# Mutating a minibinder against CsbD

The target, general stress protein CsbD from Staphylococcaceae (possibly one domain of it): MPKKNYENMWHELKSNVERNIISVYPEVNEHVPDYRAGQYNILEELGAQIDELEGNCDIQNIIDDMNRSGK

The starting 80-residue minibinder: SVDDQIEDEIDQFIRSAKELLRSGEKSPDRIERVIEFIQEQLNRFLEVSGGFSDPSSFLRLKRKFRRAIREVLREVFGSS

In silico complex, binder last:
């Protein structure tokens, strides 16, 4: 079985998490409903697991960049 | 109710993930199926969480989902 297939699927999962983190990230001073906070919490947790498995901080860096830009 | 149906779907996700892990097979095909499963369930969770009417029910389901994802990833990638 070629390793490239599951690596491509992993990349798609990571990209999906990144896009959704950006999409649901609360704006500065935004009141966030519980369900949206829950969505963000799950995405952030999965992002942390992905970073841990890859041995990097790629997704955490995206989150940090949004914090610095005021998004 | 809609909240009950959503909870049933997440409970089905958790049961399916545990059965997949119990197969005991660590092959590229298993890894691909786990990744696909996580992606499908994440997308479903994001769609479903917008429909919850009861915050306490949502928090319970969120905790179940997070625990299940963590267990699945640990079993596949943790080499334990």
């Amino acid at each position: 079985m070629p390793k490239k297939n599951y690596e491509n699927m992993w990349h798609e999962l990571k990209s999906n998490v990144e896009r959704n983190i950006i999409s649901v990230y609360p704006e500065v001073n935004e009141h966030v409903p519980d369900y949206r906070a829950g969505q963000y919490n799950i995405l952030e947790e999965l992002g942390a697991q992905i970073d841990e498995l890859e041995g990097n901080c790629d997704i955490q860096n995206i989150i940090d960049d949004m914090n610095r830009s005021g998004k | 109710s809609v909240d009950d149906q959503i909870e049933d779907e997440i409970d089905q996700f958790i049961r399916s993930a545990k059965e997949l892990l119990r197969s005991g097979e660590k092959s590229p095909d298993r890894i691909e199926r786990v990744i696909e499963f996580i992606q499908e369930q994440l997308n479903r969770f994001l769609e479903v969480s917008g429909g919850f009417s009861d915050p306490s029910s949502f928090l319970r389901l969120k905790r179940k989902f997070r625990r299940a994802i963590r267990e699945v990833l640990r079993e596949v990638f943790g080499s334990s």

The binder's second and third helices lie against a helical site on the target, with nonpolar residues such as Trp10, Leu13 and Ile42 and polar ones such as Asn16, Gln39 and Glu45. All structures and effects here are computed, and none is confirmed by experiment. Each design mutates the running best, initially the starting binder, and is compared with it.

## Contacts along helices 2 and 3

Problem: What does Q39N + R66Q do?

Solution: Computed binding goes up sharply, making this the running best. On helix 2, Asn39 hydrogen-bonds to target Asn16, whereas Gln39 bonded to the backbone of target Leu13. On helix 3, Arg66 only rested against target Glu45, while Gln66 hydrogen-bonds to target Asn41 and Glu45 and touches Ile42. Binder Lys62 also gains a bond to target Asn41. Better polar pairing probably helps, though the two mutations are not separated here.

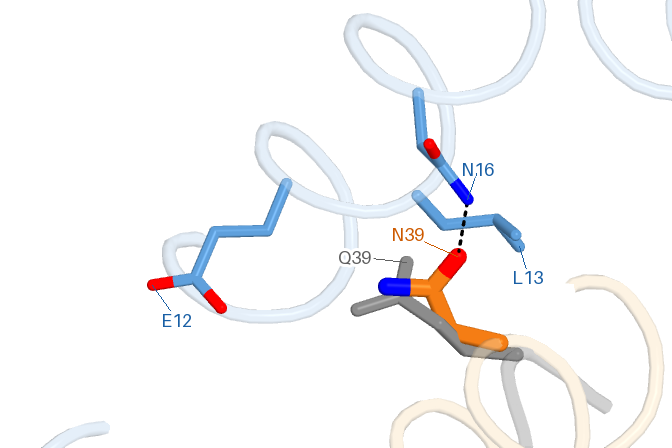
Q39N beside target Glu12, Leu13 and Asn16, with the old side chain gray, the new one orange and target residues blue. Each close-up shows one of several predicted models, with close polar atoms joined by dashes; the description keeps to bonds found in a majority of the models.

Problem: How does E32D + N43R + S49M fare?

Solution: The predicted effect is strongly negative, and the binder cannot be placed reliably. In the running best, Glu32 touches target Tyr6 and Met9, Asn43 bonds to target Asn16, and Ser49 meets target Gln39. Any of the three mutations could be responsible.

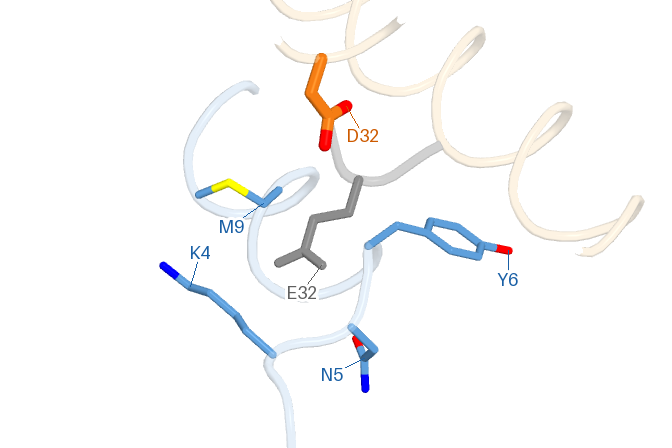
E32D, overlaid on the earlier pose, with target Lys4, Asn5, Tyr6 and Met9.

Problem: What follows from F58I + Q66Y?

Solution: The calculation heavily disfavors it, leaving the pose uncertain. Binder Phe58 lay against target Tyr35 and Gly38. Losing that ring, or exchanging the hydrogen-bonding amide of binder Gln66 for bulky tyrosine, may spoil the fit.

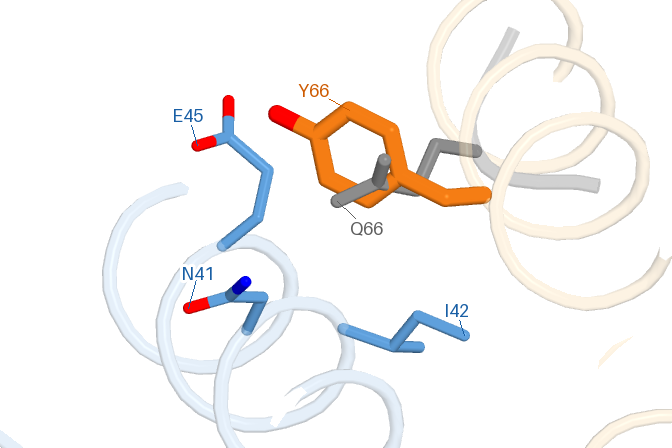
Q66Y with target Asn41, Ile42 and Glu45.

Problem: What about three leucines, N39L + K62L + Q66L?

Solution: Computed binding goes down steeply, with no dependable pose. Leucine side chains cannot make the earlier hydrogen bonds to target Asn16, Asn41 and Glu45, a plausible cause.

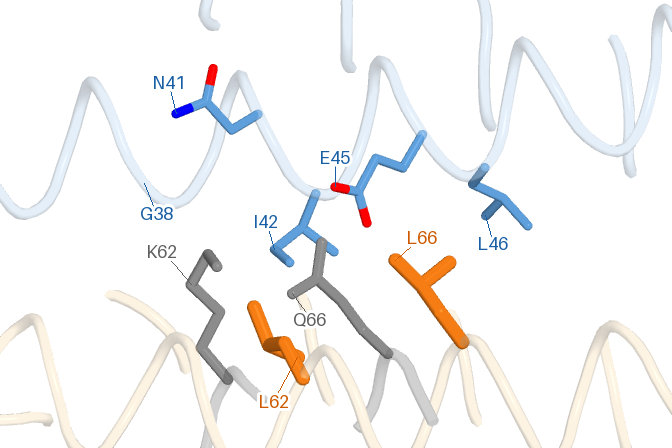
Q66L and K62L with target Gly38, Asn41, Ile42, Glu45 and Leu46.

Problem: How does E36D + L42W + F77L compare?

Solution: It is predicted to impair binding greatly, and its placement is unclear. The original residues touch target Met9, Leu43 and the Trp10/Leu53 pair, respectively. Tryptophan may crowd the interface, but its effect is not isolated.

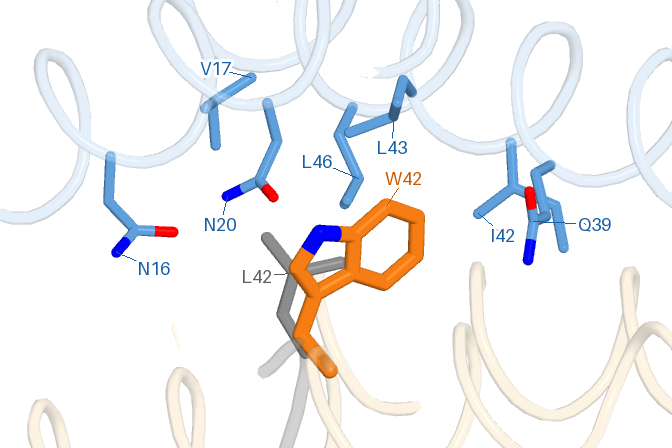
L42W with target Asn16, Val17, Asn20, Gln39, Ile42, Leu43 and Leu46.

## The face of helix 3

Problem: What does K62M do alone?

Solution: The predicted effect is negative. Methionine keeps the lysine's packing against target Gly38 and Ile42 but loses its hydrogen bond to target Asn41. Binder Gln66 loses its bond to that residue too, suggesting that lysine's polar tip supports a small network.

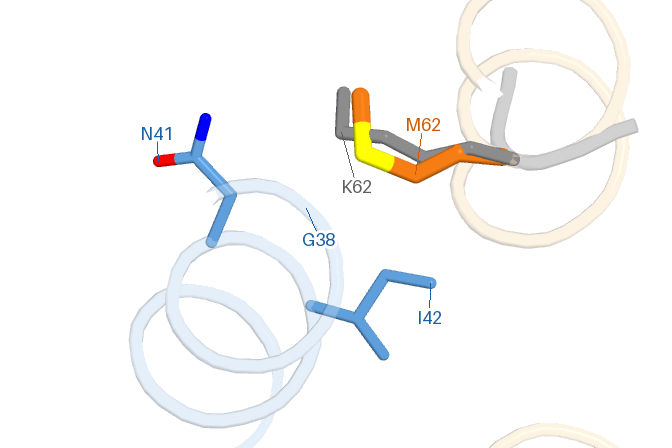
K62M with target Gly38, Asn41 and Ile42.

Problem: And Q66I?

Solution: This design is predicted to bind much more weakly. Isoleucine touches target Glu45 and Leu46 but gives up the hydrogen bonds to Asn41 and Glu45. Nonpolar contact apparently cannot replace them.

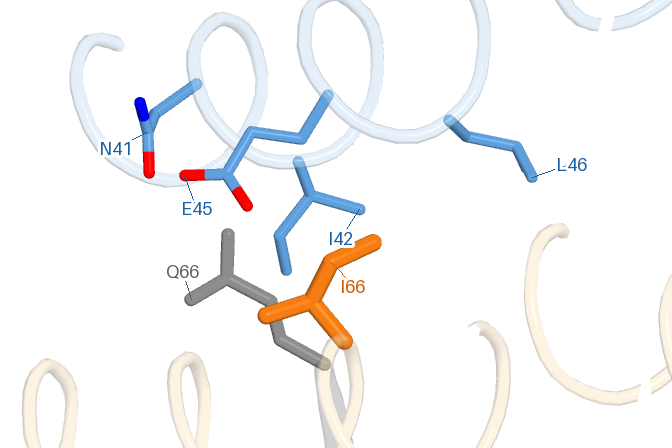
Q66I with target Asn41, Ile42, Glu45 and Leu46.

Problem: What is the effect of F77L by itself?

Solution: Computed binding goes down. Phenylalanine spans target Trp10 and Leu53, while leucine reaches only Trp10, so the larger ring probably covers this nonpolar patch better.

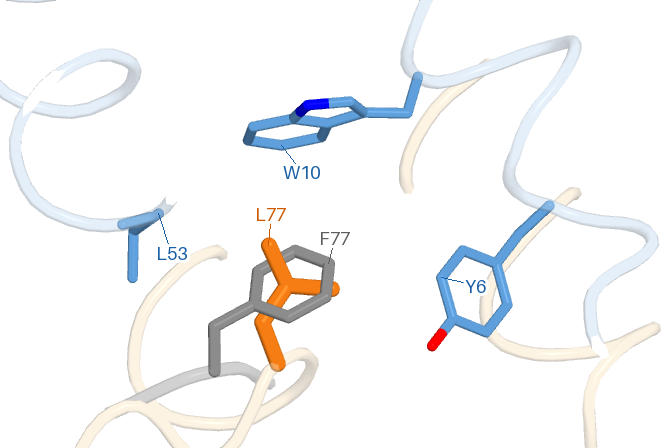
F77L with target Tyr6, Trp10 and Leu53.

Problem: How does F45L + F58M turn out?

Solution: It is strongly disfavored by the calculation, and no trustworthy pose emerges. Binder Phe45, on helix 2, covered target Ile42, and Phe58 covered target Tyr35 and Gly38. Removing both rings may cost too much packing.

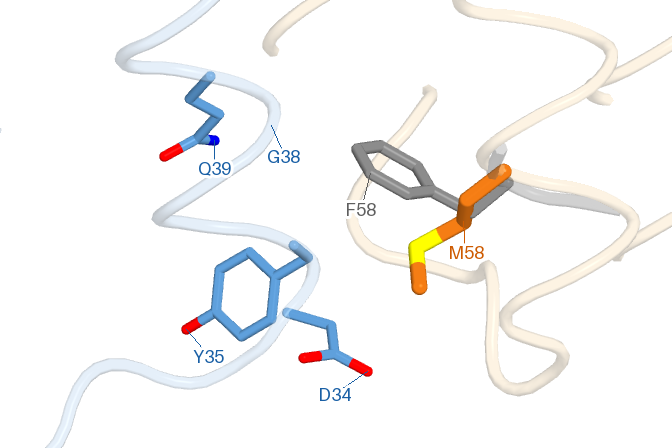
F58M, overlaid on the earlier pose, with target Asp34, Tyr35, Gly38 and Gln39.

## Helix 2 and its surroundings

Problem: What does the charge reversal E32K do?

Solution: Computed binding is essentially unchanged, and the mutation is not kept. Lysine touches target Tyr6 and Met9 as glutamate does, so the sign of the charge seems unimportant here.

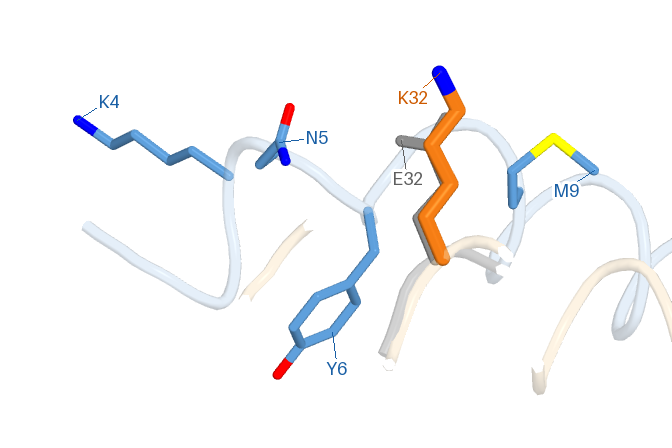
E32K with target Lys4, Asn5, Tyr6 and Met9.

Problem: What happens with G50P, at the end of helix 2?

Solution: It is predicted to improve binding and joins the running best. Glycine only grazed target Tyr35, whereas proline rests against it, although binder Ser49 loses its packing with target Gln39. Proline's ring likely offers the aromatic side chain more nonpolar surface.

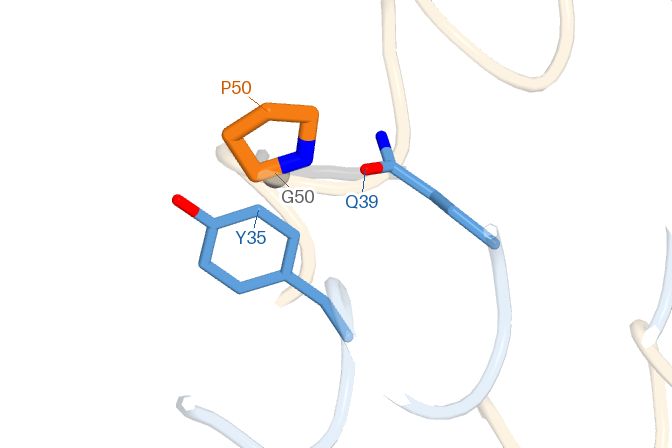
G50P with target Tyr35 and Gln39.

Problem: How does I31K + F58M fare?

Solution: The calculation disfavors it. Binder Lys31 still touches target Tyr6, and Met58 still meets target Tyr35 and Gly38. However, binder Lys62 and Gln66 lose their earlier hydrogen bonds, with Gln66 bonding to the backbone of target Asn41 instead. That rearrangement may explain the drop.

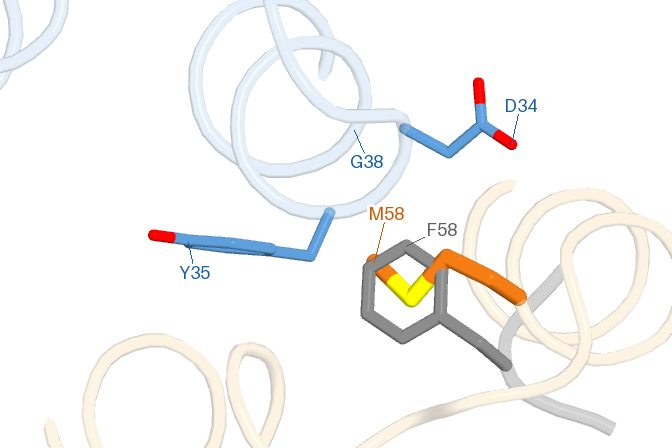
F58M with target Asp34, Tyr35 and Gly38.

Problem: What comes of E36Q?

Solution: The predicted effect is neutral, and binder Glu36 stays. Both side chains lie against target Met9, a contact that appears not to need a charge.

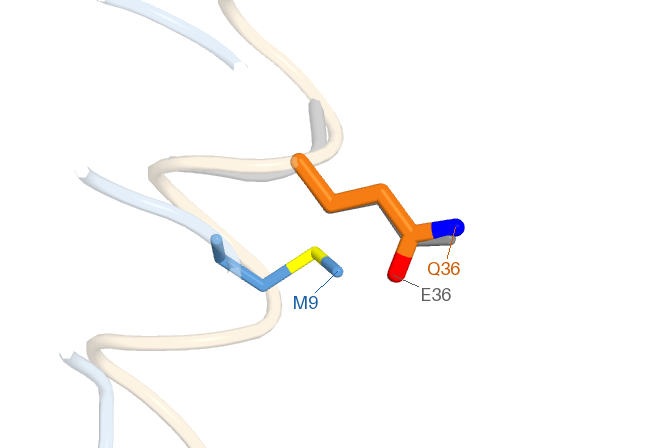
E36Q with target Met9.

Problem: What does the reversion N39Q do?

Solution: It is predicted to impair binding. Both amides touch target Leu13 and hydrogen-bond to Asn16, so the contacts do not explain the preference for the shorter asparagine.

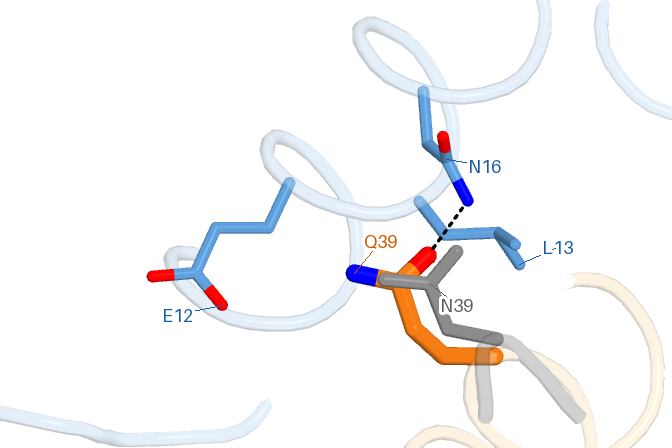
N39Q with target Glu12, Leu13 and Asn16.

Problem: What about P28D + D29E + I31K, at the start of helix 2?

Solution: Computed binding holds about level, and the running best stands. Before and after, binder position 28 only brushes target Tyr6, position 29 has no lasting contact, and position 31 leans on that same tyrosine.

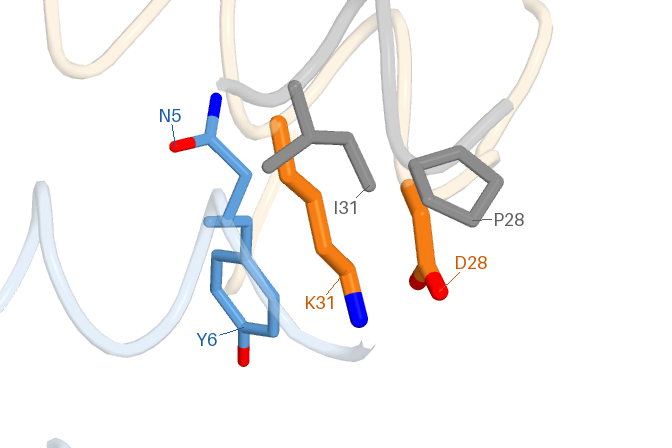
I31K and P28D with target Asn5 and Tyr6.

## Across the binding face

Problem: How does K62Y + F77G compare?

Solution: The design is predicted to bind more weakly. Binder Tyr62 touches target Asn41 and Ile42 without a hydrogen bond, and Gln66 also loses its bond to target Asn41. Binder Gly77 leaves target Trp10 and hardly reaches Leu53. Either mutation could contribute.

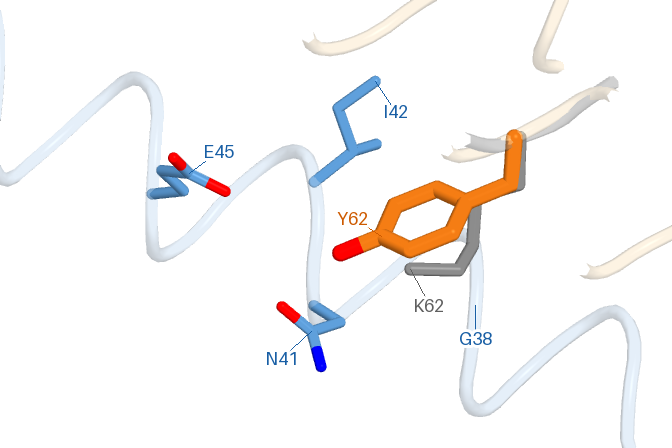
K62Y with target Gly38, Asn41, Ile42 and Glu45.

Problem: What results from E32A + F58M + F65L?

Solution: The predicted effect is positive, and all three are carried forward. Binder Ala32 keeps target Tyr6 but releases Met9, position 58 trades target Tyr35 for Asp34 while keeping Gly38, and Leu65 stays on target Ile42. Binder Gln66 adds packing against target Glu45. These shifts do not clearly explain the gain, and no single mutation can be credited.

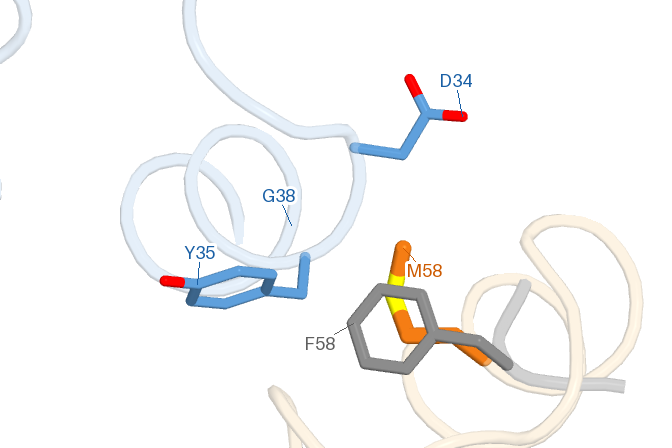
F58M with target Asp34, Tyr35 and Gly38.

Problem: What does L21G + I31K + E36Q do?

Solution: Computed binding goes down. Binder positions 31 and 36 still touch target Tyr6 and Met9, and position 21, on helix 1, has no stable target contact either way. Glycine might loosen the binder's fold, but the contacts leave the cause open.

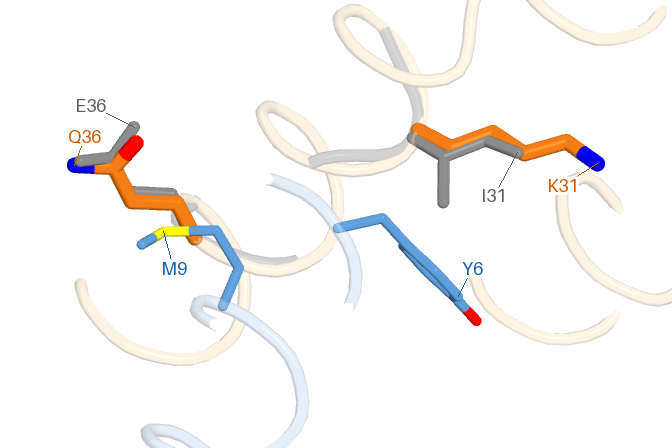
I31K and E36Q with target Tyr6 and Met9.

## The whole interface

The best design overall carries E32A + Q39N + G50P + F58M + F65L + R66Q. Its interface is confidently modelled, and it is predicted to bind much more tightly than the start.

Its sequence: SVDDQIEDEIDQFIRSAKELLRSGEKSPDRIARVIEFINEQLNRFLEVSPGFSDPSSMLRLKRKLQRAIREVLREVFGSS

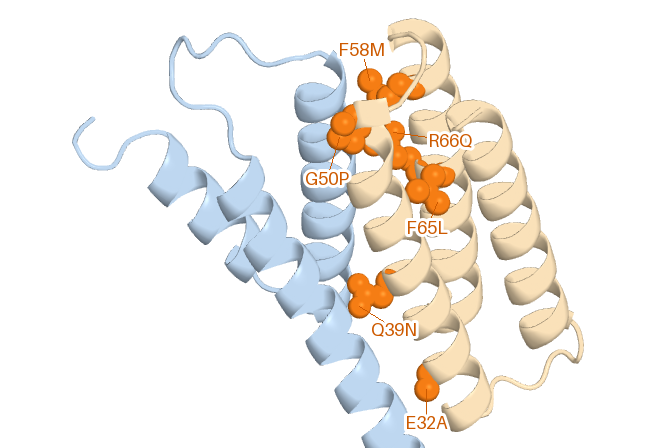
The final complex, with the target pale blue, the binder pale orange and side chains that differ from the start as orange spheres.

The predictions favor hydrogen-bonding side chains opposite the target's polar residues: binder Asn39 and Asn43 at target Asn16, Lys62 at target Asn41, and Gln66 at target Asn41 and Glu45. They also favor proline at binder position 50 against target Tyr35, and phenylalanine at 77 across target Trp10 and Leu53. Binder Ile35, Ile38, Leu42, Phe45 and Leu46 supply nonpolar packing, though none is tested alone.

Binder positions 32 and 36 tolerate changes of charge, while Met58 and Leu65 are favored only as part of a combination with Ala32. The calculations argue against nonpolar replacements at 62 or 66, lengthening Asn39 to glutamine, and shrinking Phe77.